The target is a halobacterial output domain-containing protein from Halorussus.

Target sequence: MSEKQQPPRSKSLLTHELEADQTPSEGVVAAVSAASESDPADIEPLAEAIDPDAVDALFADHYDGTPRGTGYVQFAYAGYDVVVSGDGLVSLLGDG

Starting antibody Fv, numbered sequentially along each chain: VH: QVQLLESGAELARPGASVKLSCKASGYIFKHFLLQWVRQRPGQGLEWIGAIFPESGRTRYSQKFKGKATLTADTSSSTASMQLSSLASEDSAVYYCARQDPGEDYWGQGTSVTVSS VL: DIQMTQSPSSLSASLGGKVTITCKANQDIGDLLAWYQHKPGKGPRLLIYYASNLGSGISSRFSGSGSGRDYSFSISNLEPEDAATYYCLQSANRISTFGGGTKLEIK

All structures and effects described here are predicted by a model, and none has been checked by experiment.

Round 1 makes the substitution VL Leu32Phe, and the result is expected to be a weaker binder. In CDR-L1, the leucine rests against the target's Thr70, Gly71 and Tyr72. With phenylalanine the complex cannot be modelled reliably, perhaps because a rigid ring is too bulky for this spot. The starting design remains the parent, the design on which the next round builds.

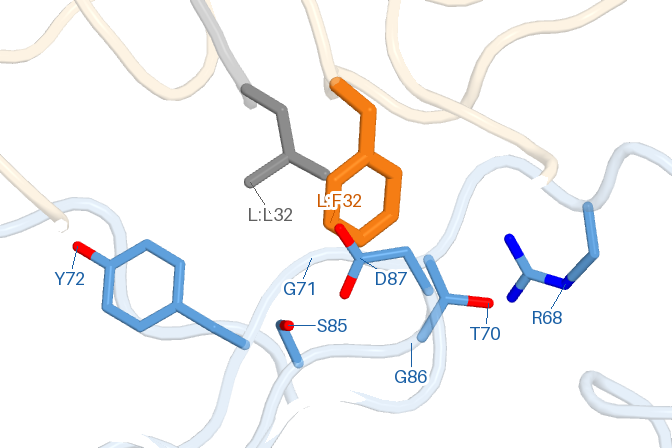
VL Leu32Phe, with the old side chain in gray, the new one in orange, and target residues including Thr70, Gly71 and Tyr72 in blue. Throughout, dashed lines are the polar contacts of just the one model drawn; only those that persist from model to model count as bonds in the text.

Round 2, VL Tyr50Arg, is expected to give a much weaker binder. This CDR-L2 tyrosine lies against the target's Tyr72 and Val83, whereas the arginine variant finds no convincing placement. A flexible, charged side chain is probably a poor match for that largely nonpolar patch, and the tyrosine stays.

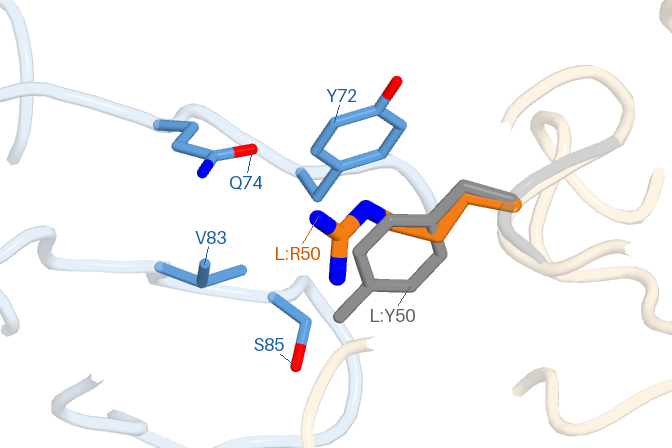
VL Tyr50Arg, laid onto the parent's pose near target Tyr72, Gln74, Val83 and Ser85.

With VL Leu54Arg in round 3, predicted binding is about the same. Neither residue keeps a contact with the target from this CDR-L2 position. VL Ala92 loses touch with target Thr70 at no apparent cost, and the parent is kept.

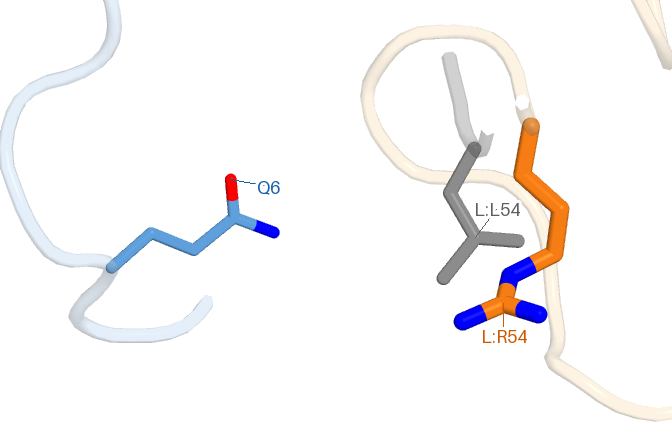
VL Leu54Arg, shown with target Gln6.

Round 4 brings VH Phe52Tyr, which is expected to be a stronger binder. The CDR-H2 phenylalanine sits against the target's Glu17 and Leu89. Tyrosine lies along target Thr15, His16 and Glu17 and forms a hydrogen bond to the Thr15 backbone. Its hydroxyl probably adds a polar anchor while the ring continues to pack. This variant becomes the parent.

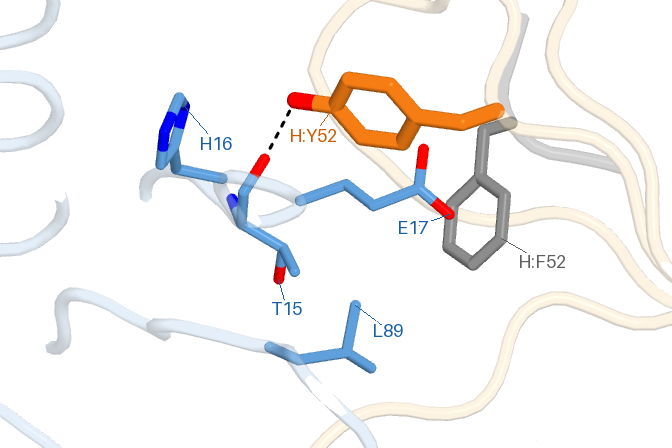
VH Phe52Tyr beside target Thr15, His16, Glu17 and Leu89.

In round 5, VL Leu32Tyr is expected to be a much weaker binder. In the new parent, the leucine touches target Gly71 and Gly86, and replacing it leaves no dependable model of the complex. Packing against glycines means sitting close to the target's backbone, which may leave little room for a ring.

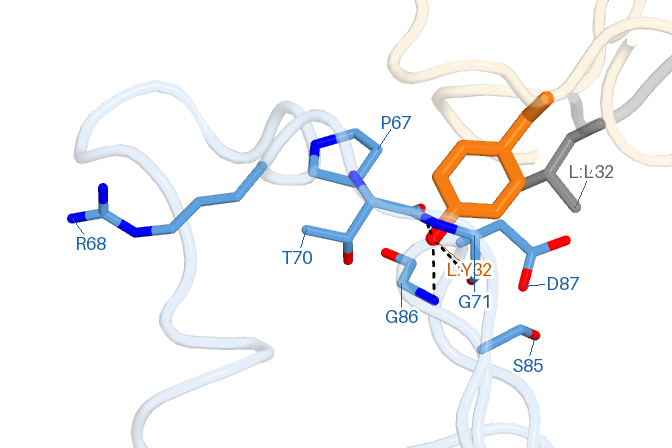
VL Leu32Tyr with target residues including Gly71, Ser85, Gly86 and Asp87.

Round 6 tries VH His31Asn, and a weaker binder is expected. In CDR-H1, both residues touch target Leu14 and share a main-chain hydrogen bond with target Thr15. The contacts therefore do not explain the loss, though the larger histidine might cover the leucine better.

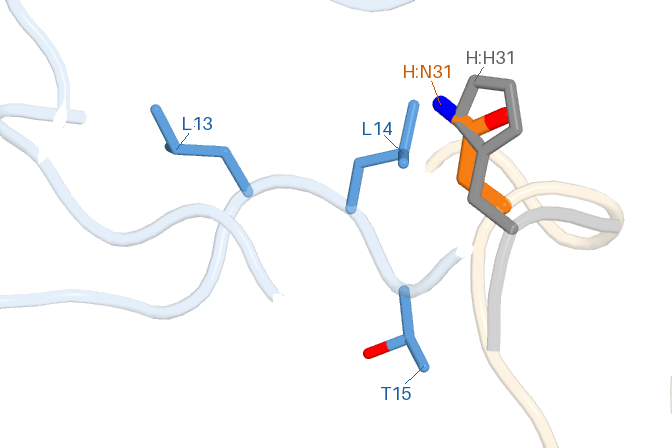
VH His31Asn next to target Leu13, Leu14 and Thr15.

Round 7 applies VL Leu32Phe to the parent carrying VH Tyr52, and here it is expected to be a much weaker binder. The leucine's contacts with target Gly71 and Gly86 give way to an uncertain complex, again suggesting that an aromatic ring fits badly.

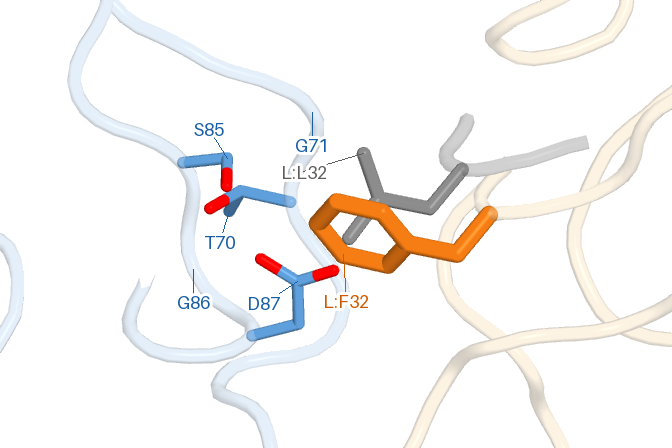
VL Leu32Phe among target Thr70, Gly71, Ser85, Gly86 and Asp87.

VL Tyr50Arg returns in round 8 and is again expected to be a far weaker binder. The parent's tyrosine still leans on target Tyr72 and Val83, and the arginine variant cannot be placed with confidence. That packing seems to matter in both backgrounds.

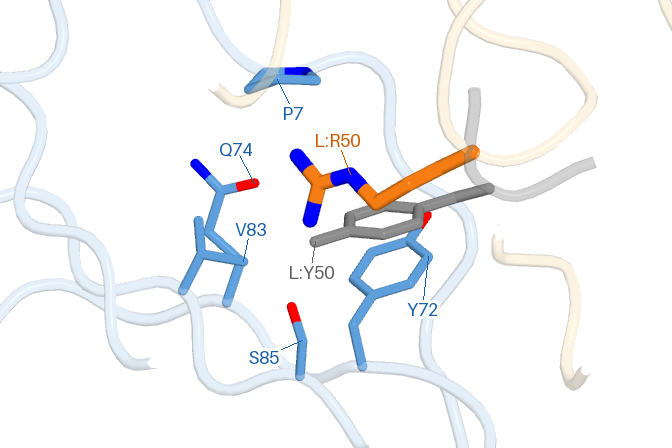
VL Tyr50Arg with target residues including Tyr72, Gln74 and Val83.

Round 9 introduces VL Ser91Glu, giving what is expected to be a weaker binder. This CDR-L3 serine only grazes target Asp87, and glutamate does no more. Bringing two negative charges together without a compensating bond is a likely cause.

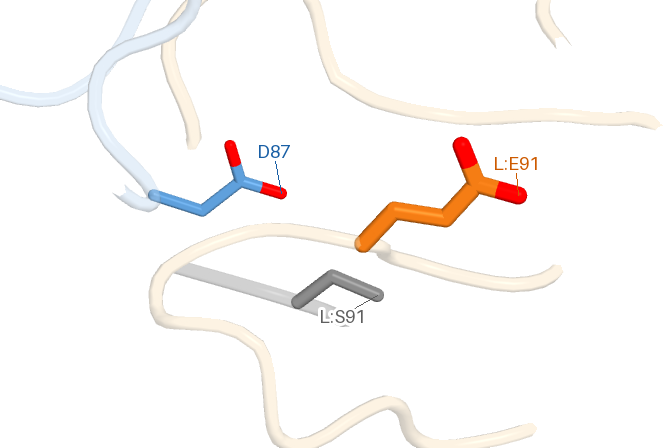
VL Ser91Glu near target Asp87.

Round 10 introduces VL Ser91His, and a stronger binder is expected. Where serine hardly reaches target Asp87, histidine forms a hydrogen bond to it. Histidine is longer than serine and, unlike glutamate, can readily donate a hydrogen bond to a carboxylate, which would account for both results here. Elsewhere, VL Leu32 trades target Gly71 for Asp87, and VH Arg59 loses its salt bridge to target Glu17. The histidine is carried forward.

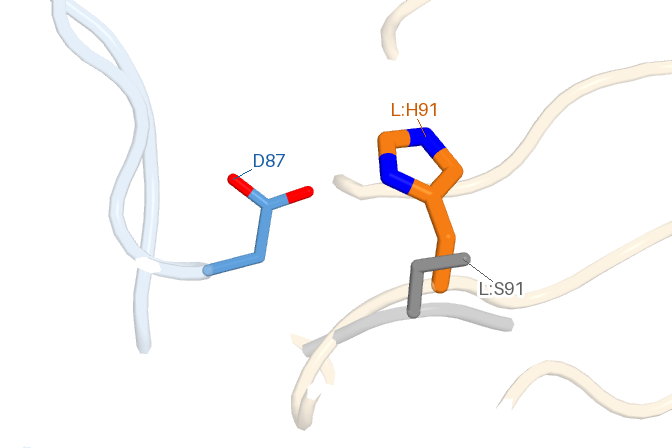
VL Ser91His near target Asp87.

In round 11, VL Ser52Asn is expected to bind about as well as the parent. Neither small polar residue holds on to the target from this part of CDR-L2, and the substitution is not kept.

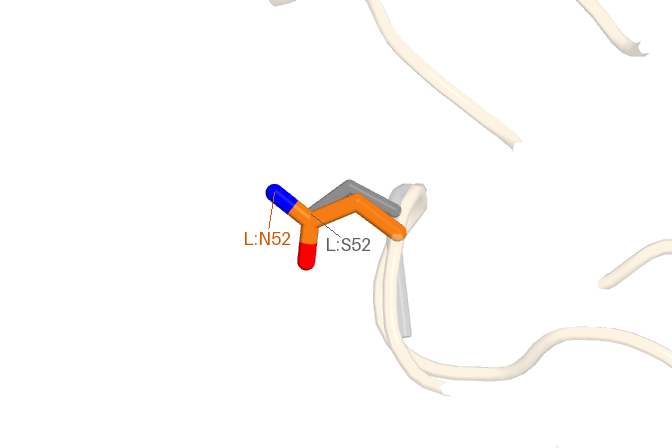
VL Ser52Asn, with no target residue close enough to draw.

Round 12, VH Glu103Ala, is expected to produce a weaker binder. The CDR-H3 glutamate lies against target Lys11, while alanine makes no lasting contact and the binder shifts. VL Ile29 and VL Leu32 lose their contacts with target Thr70, and VH Arg57 stops packing against target Glu17. In return, VH Tyr52 reaches target His16 and VH Arg59 regains its salt bridge. A long acidic side chain beside the lysine may help set the binder's orientation, and the parent retains it.

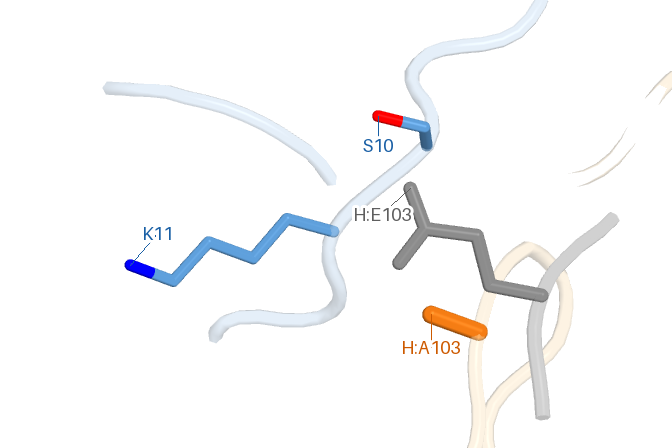
VH Glu103Ala beside target Ser10 and Lys11.

Round 13 tests VL Leu32Met, which is expected to be a stronger binder. By now the leucine touches target Thr70, Gly86 and Asp87. Methionine keeps the latter two and exchanges Thr70 for Gly71 and Ser85. Its unbranched, flexible chain can plausibly follow this surface more closely than branched leucine or a stiff ring. The salt bridge from VH Arg59 to target Glu17 returns, although VH Tyr52 loses touch with that glutamate and VL Ile29 gives up its backbone hydrogen bond to target Thr70. This is the new parent.

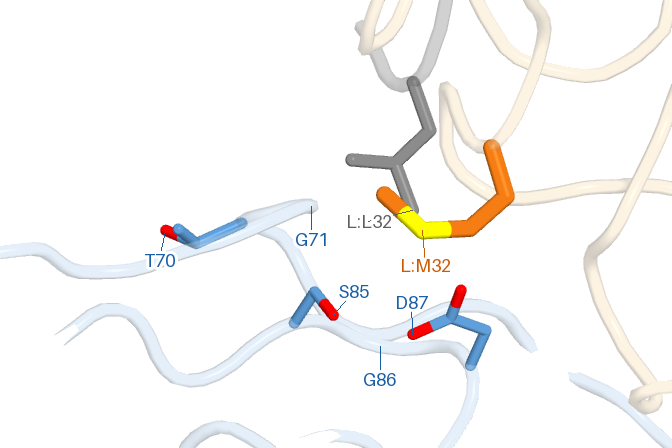
VL Leu32Met among target Thr70, Gly71, Ser85, Gly86 and Asp87.

VH Glu54Lys, in round 14, leaves predicted binding essentially unchanged. The CDR-H2 glutamate has no stable partner, and lysine merely brushes target Ala34, so the reversed charge is probably too peripheral to matter. VH Tyr52 regains target Glu17, while VL Arg94 loses its packing and hydrogen bond with target Gly88. The parent stands.

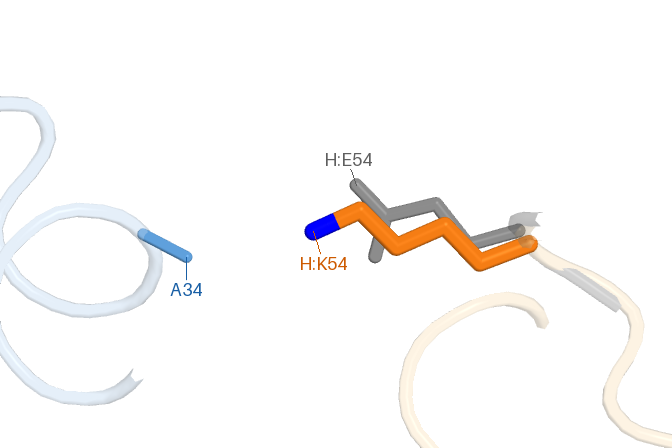
VH Glu54Lys, shown with target Ala34.

Round 15 makes VH Phe32Tyr, and the variant is expected to be a weaker binder. The CDR-H1 phenylalanine lies across target Ser12, Leu13 and Leu14. Tyrosine keeps that packing and adds hydrogen bonds to their backbone, so the contacts alone do not account for the result. One possibility is that taking the hydroxyl out of water costs more than those bonds repay.

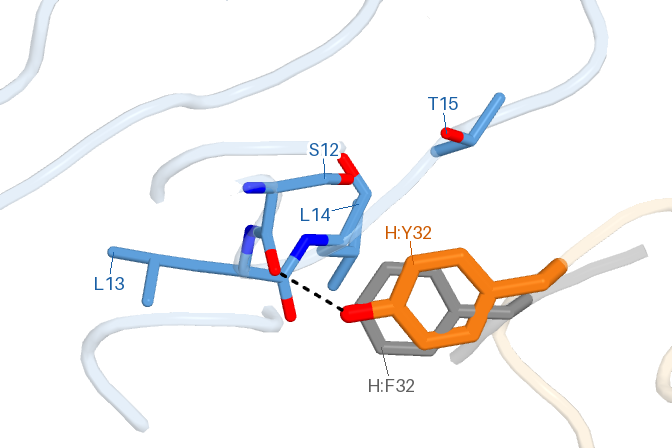
VH Phe32Tyr alongside target Ser12, Leu13, Leu14 and Thr15.

Round 16 repeats VL Ser52Asn on the current parent, and again little change in binding is expected. Neither residue engages the target consistently, and serine stays.

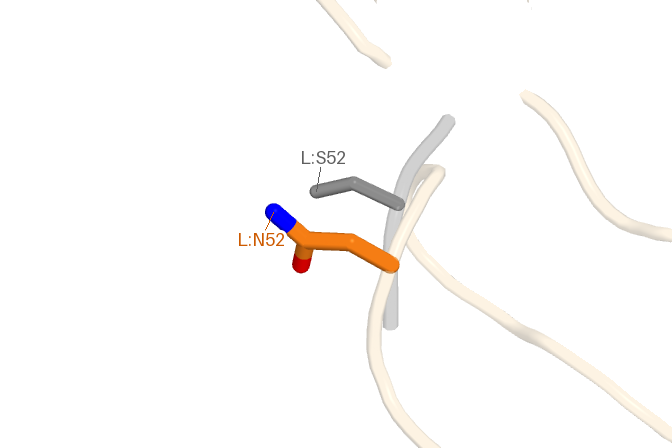
VL Ser52Asn, without any target residue near enough to show.

In round 17, VL Gly55Trp is expected to be a weaker binder. Neither residue makes a steady contact from this CDR-L2 position. On the other chain, VH Asp100 gains a hydrogen bond to target Thr15 and VH Glu103 engages target Ser12, while VH Tyr52 stops packing against Thr15. These changes offer no clear explanation, though replacing glycine with so large a residue may strain the loop.

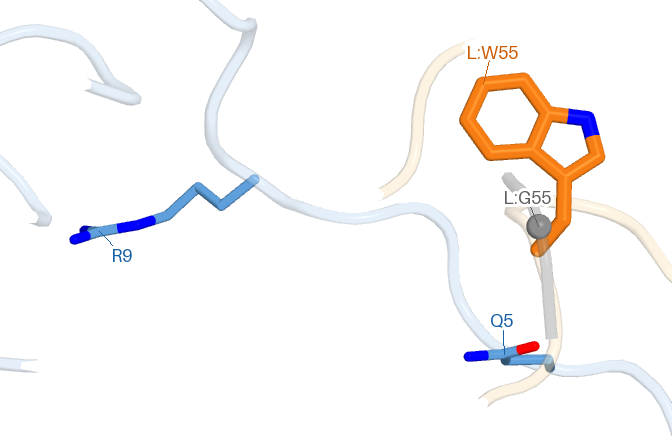
VL Gly55Trp, shown with target Gln5 and Arg9.

The best design overall is the one from round 13, which carries VH Phe52Tyr, VL Ser91His and VL Leu32Met. It is expected to be a much stronger binder than the starting antibody.

Final sequence: VH: QVQLLESGAELARPGASVKLSCKASGYIFKHFLLQWVRQRPGQGLEWIGAIYPESGRTRYSQKFKGKATLTADTSSSTASMQLSSLASEDSAVYYCARQDPGEDYWGQGTSVTVSS VL: DIQMTQSPSSLSASLGGKVTITCKANQDIGDMLAWYQHKPGKGPRLLIYYASNLGSGISSRFSGSGSGRDYSFSISNLEPEDAATYYCLQHANRISTFGGGTKLEIK

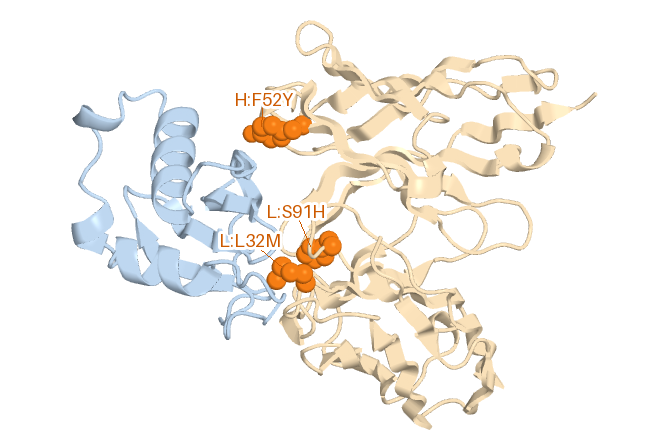
The whole final complex, with the target in pale blue, the binder in pale orange and the side chains that differ from the start as orange spheres.

For this target, the predictions favor a VH that follows the strand running from Lys11 to Glu17. They prefer histidine to asparagine at VH 31 and phenylalanine to tyrosine at VH 32, both against target Leu14. At VH 52 they prefer tyrosine, which bonds to the backbone of target Thr15, so the value of an added hydroxyl depends on where it lands. Glutamate is favored over alanine at VH 103, even though it has no steady contact in the final model. The target's acidic Glu17 is met by VH Arg57, VH Arg59 and VL Arg94, although no round varies these arginines.

On VL, the predictions favor a flexible, nonpolar methionine at 32 against target Gly71 and Ser85 to Asp87, a tyrosine at 50 against target Tyr72 and Val83, and a histidine at 91 to hydrogen-bond with target Asp87. They argue against phenylalanine or tyrosine at VL 32, arginine at VL 50, glutamate at VL 91 and tryptophan at VL 55. The substitutions tried at VL 52, VL 54 and VH 54, which have little or no contact with the target, are expected to make little difference.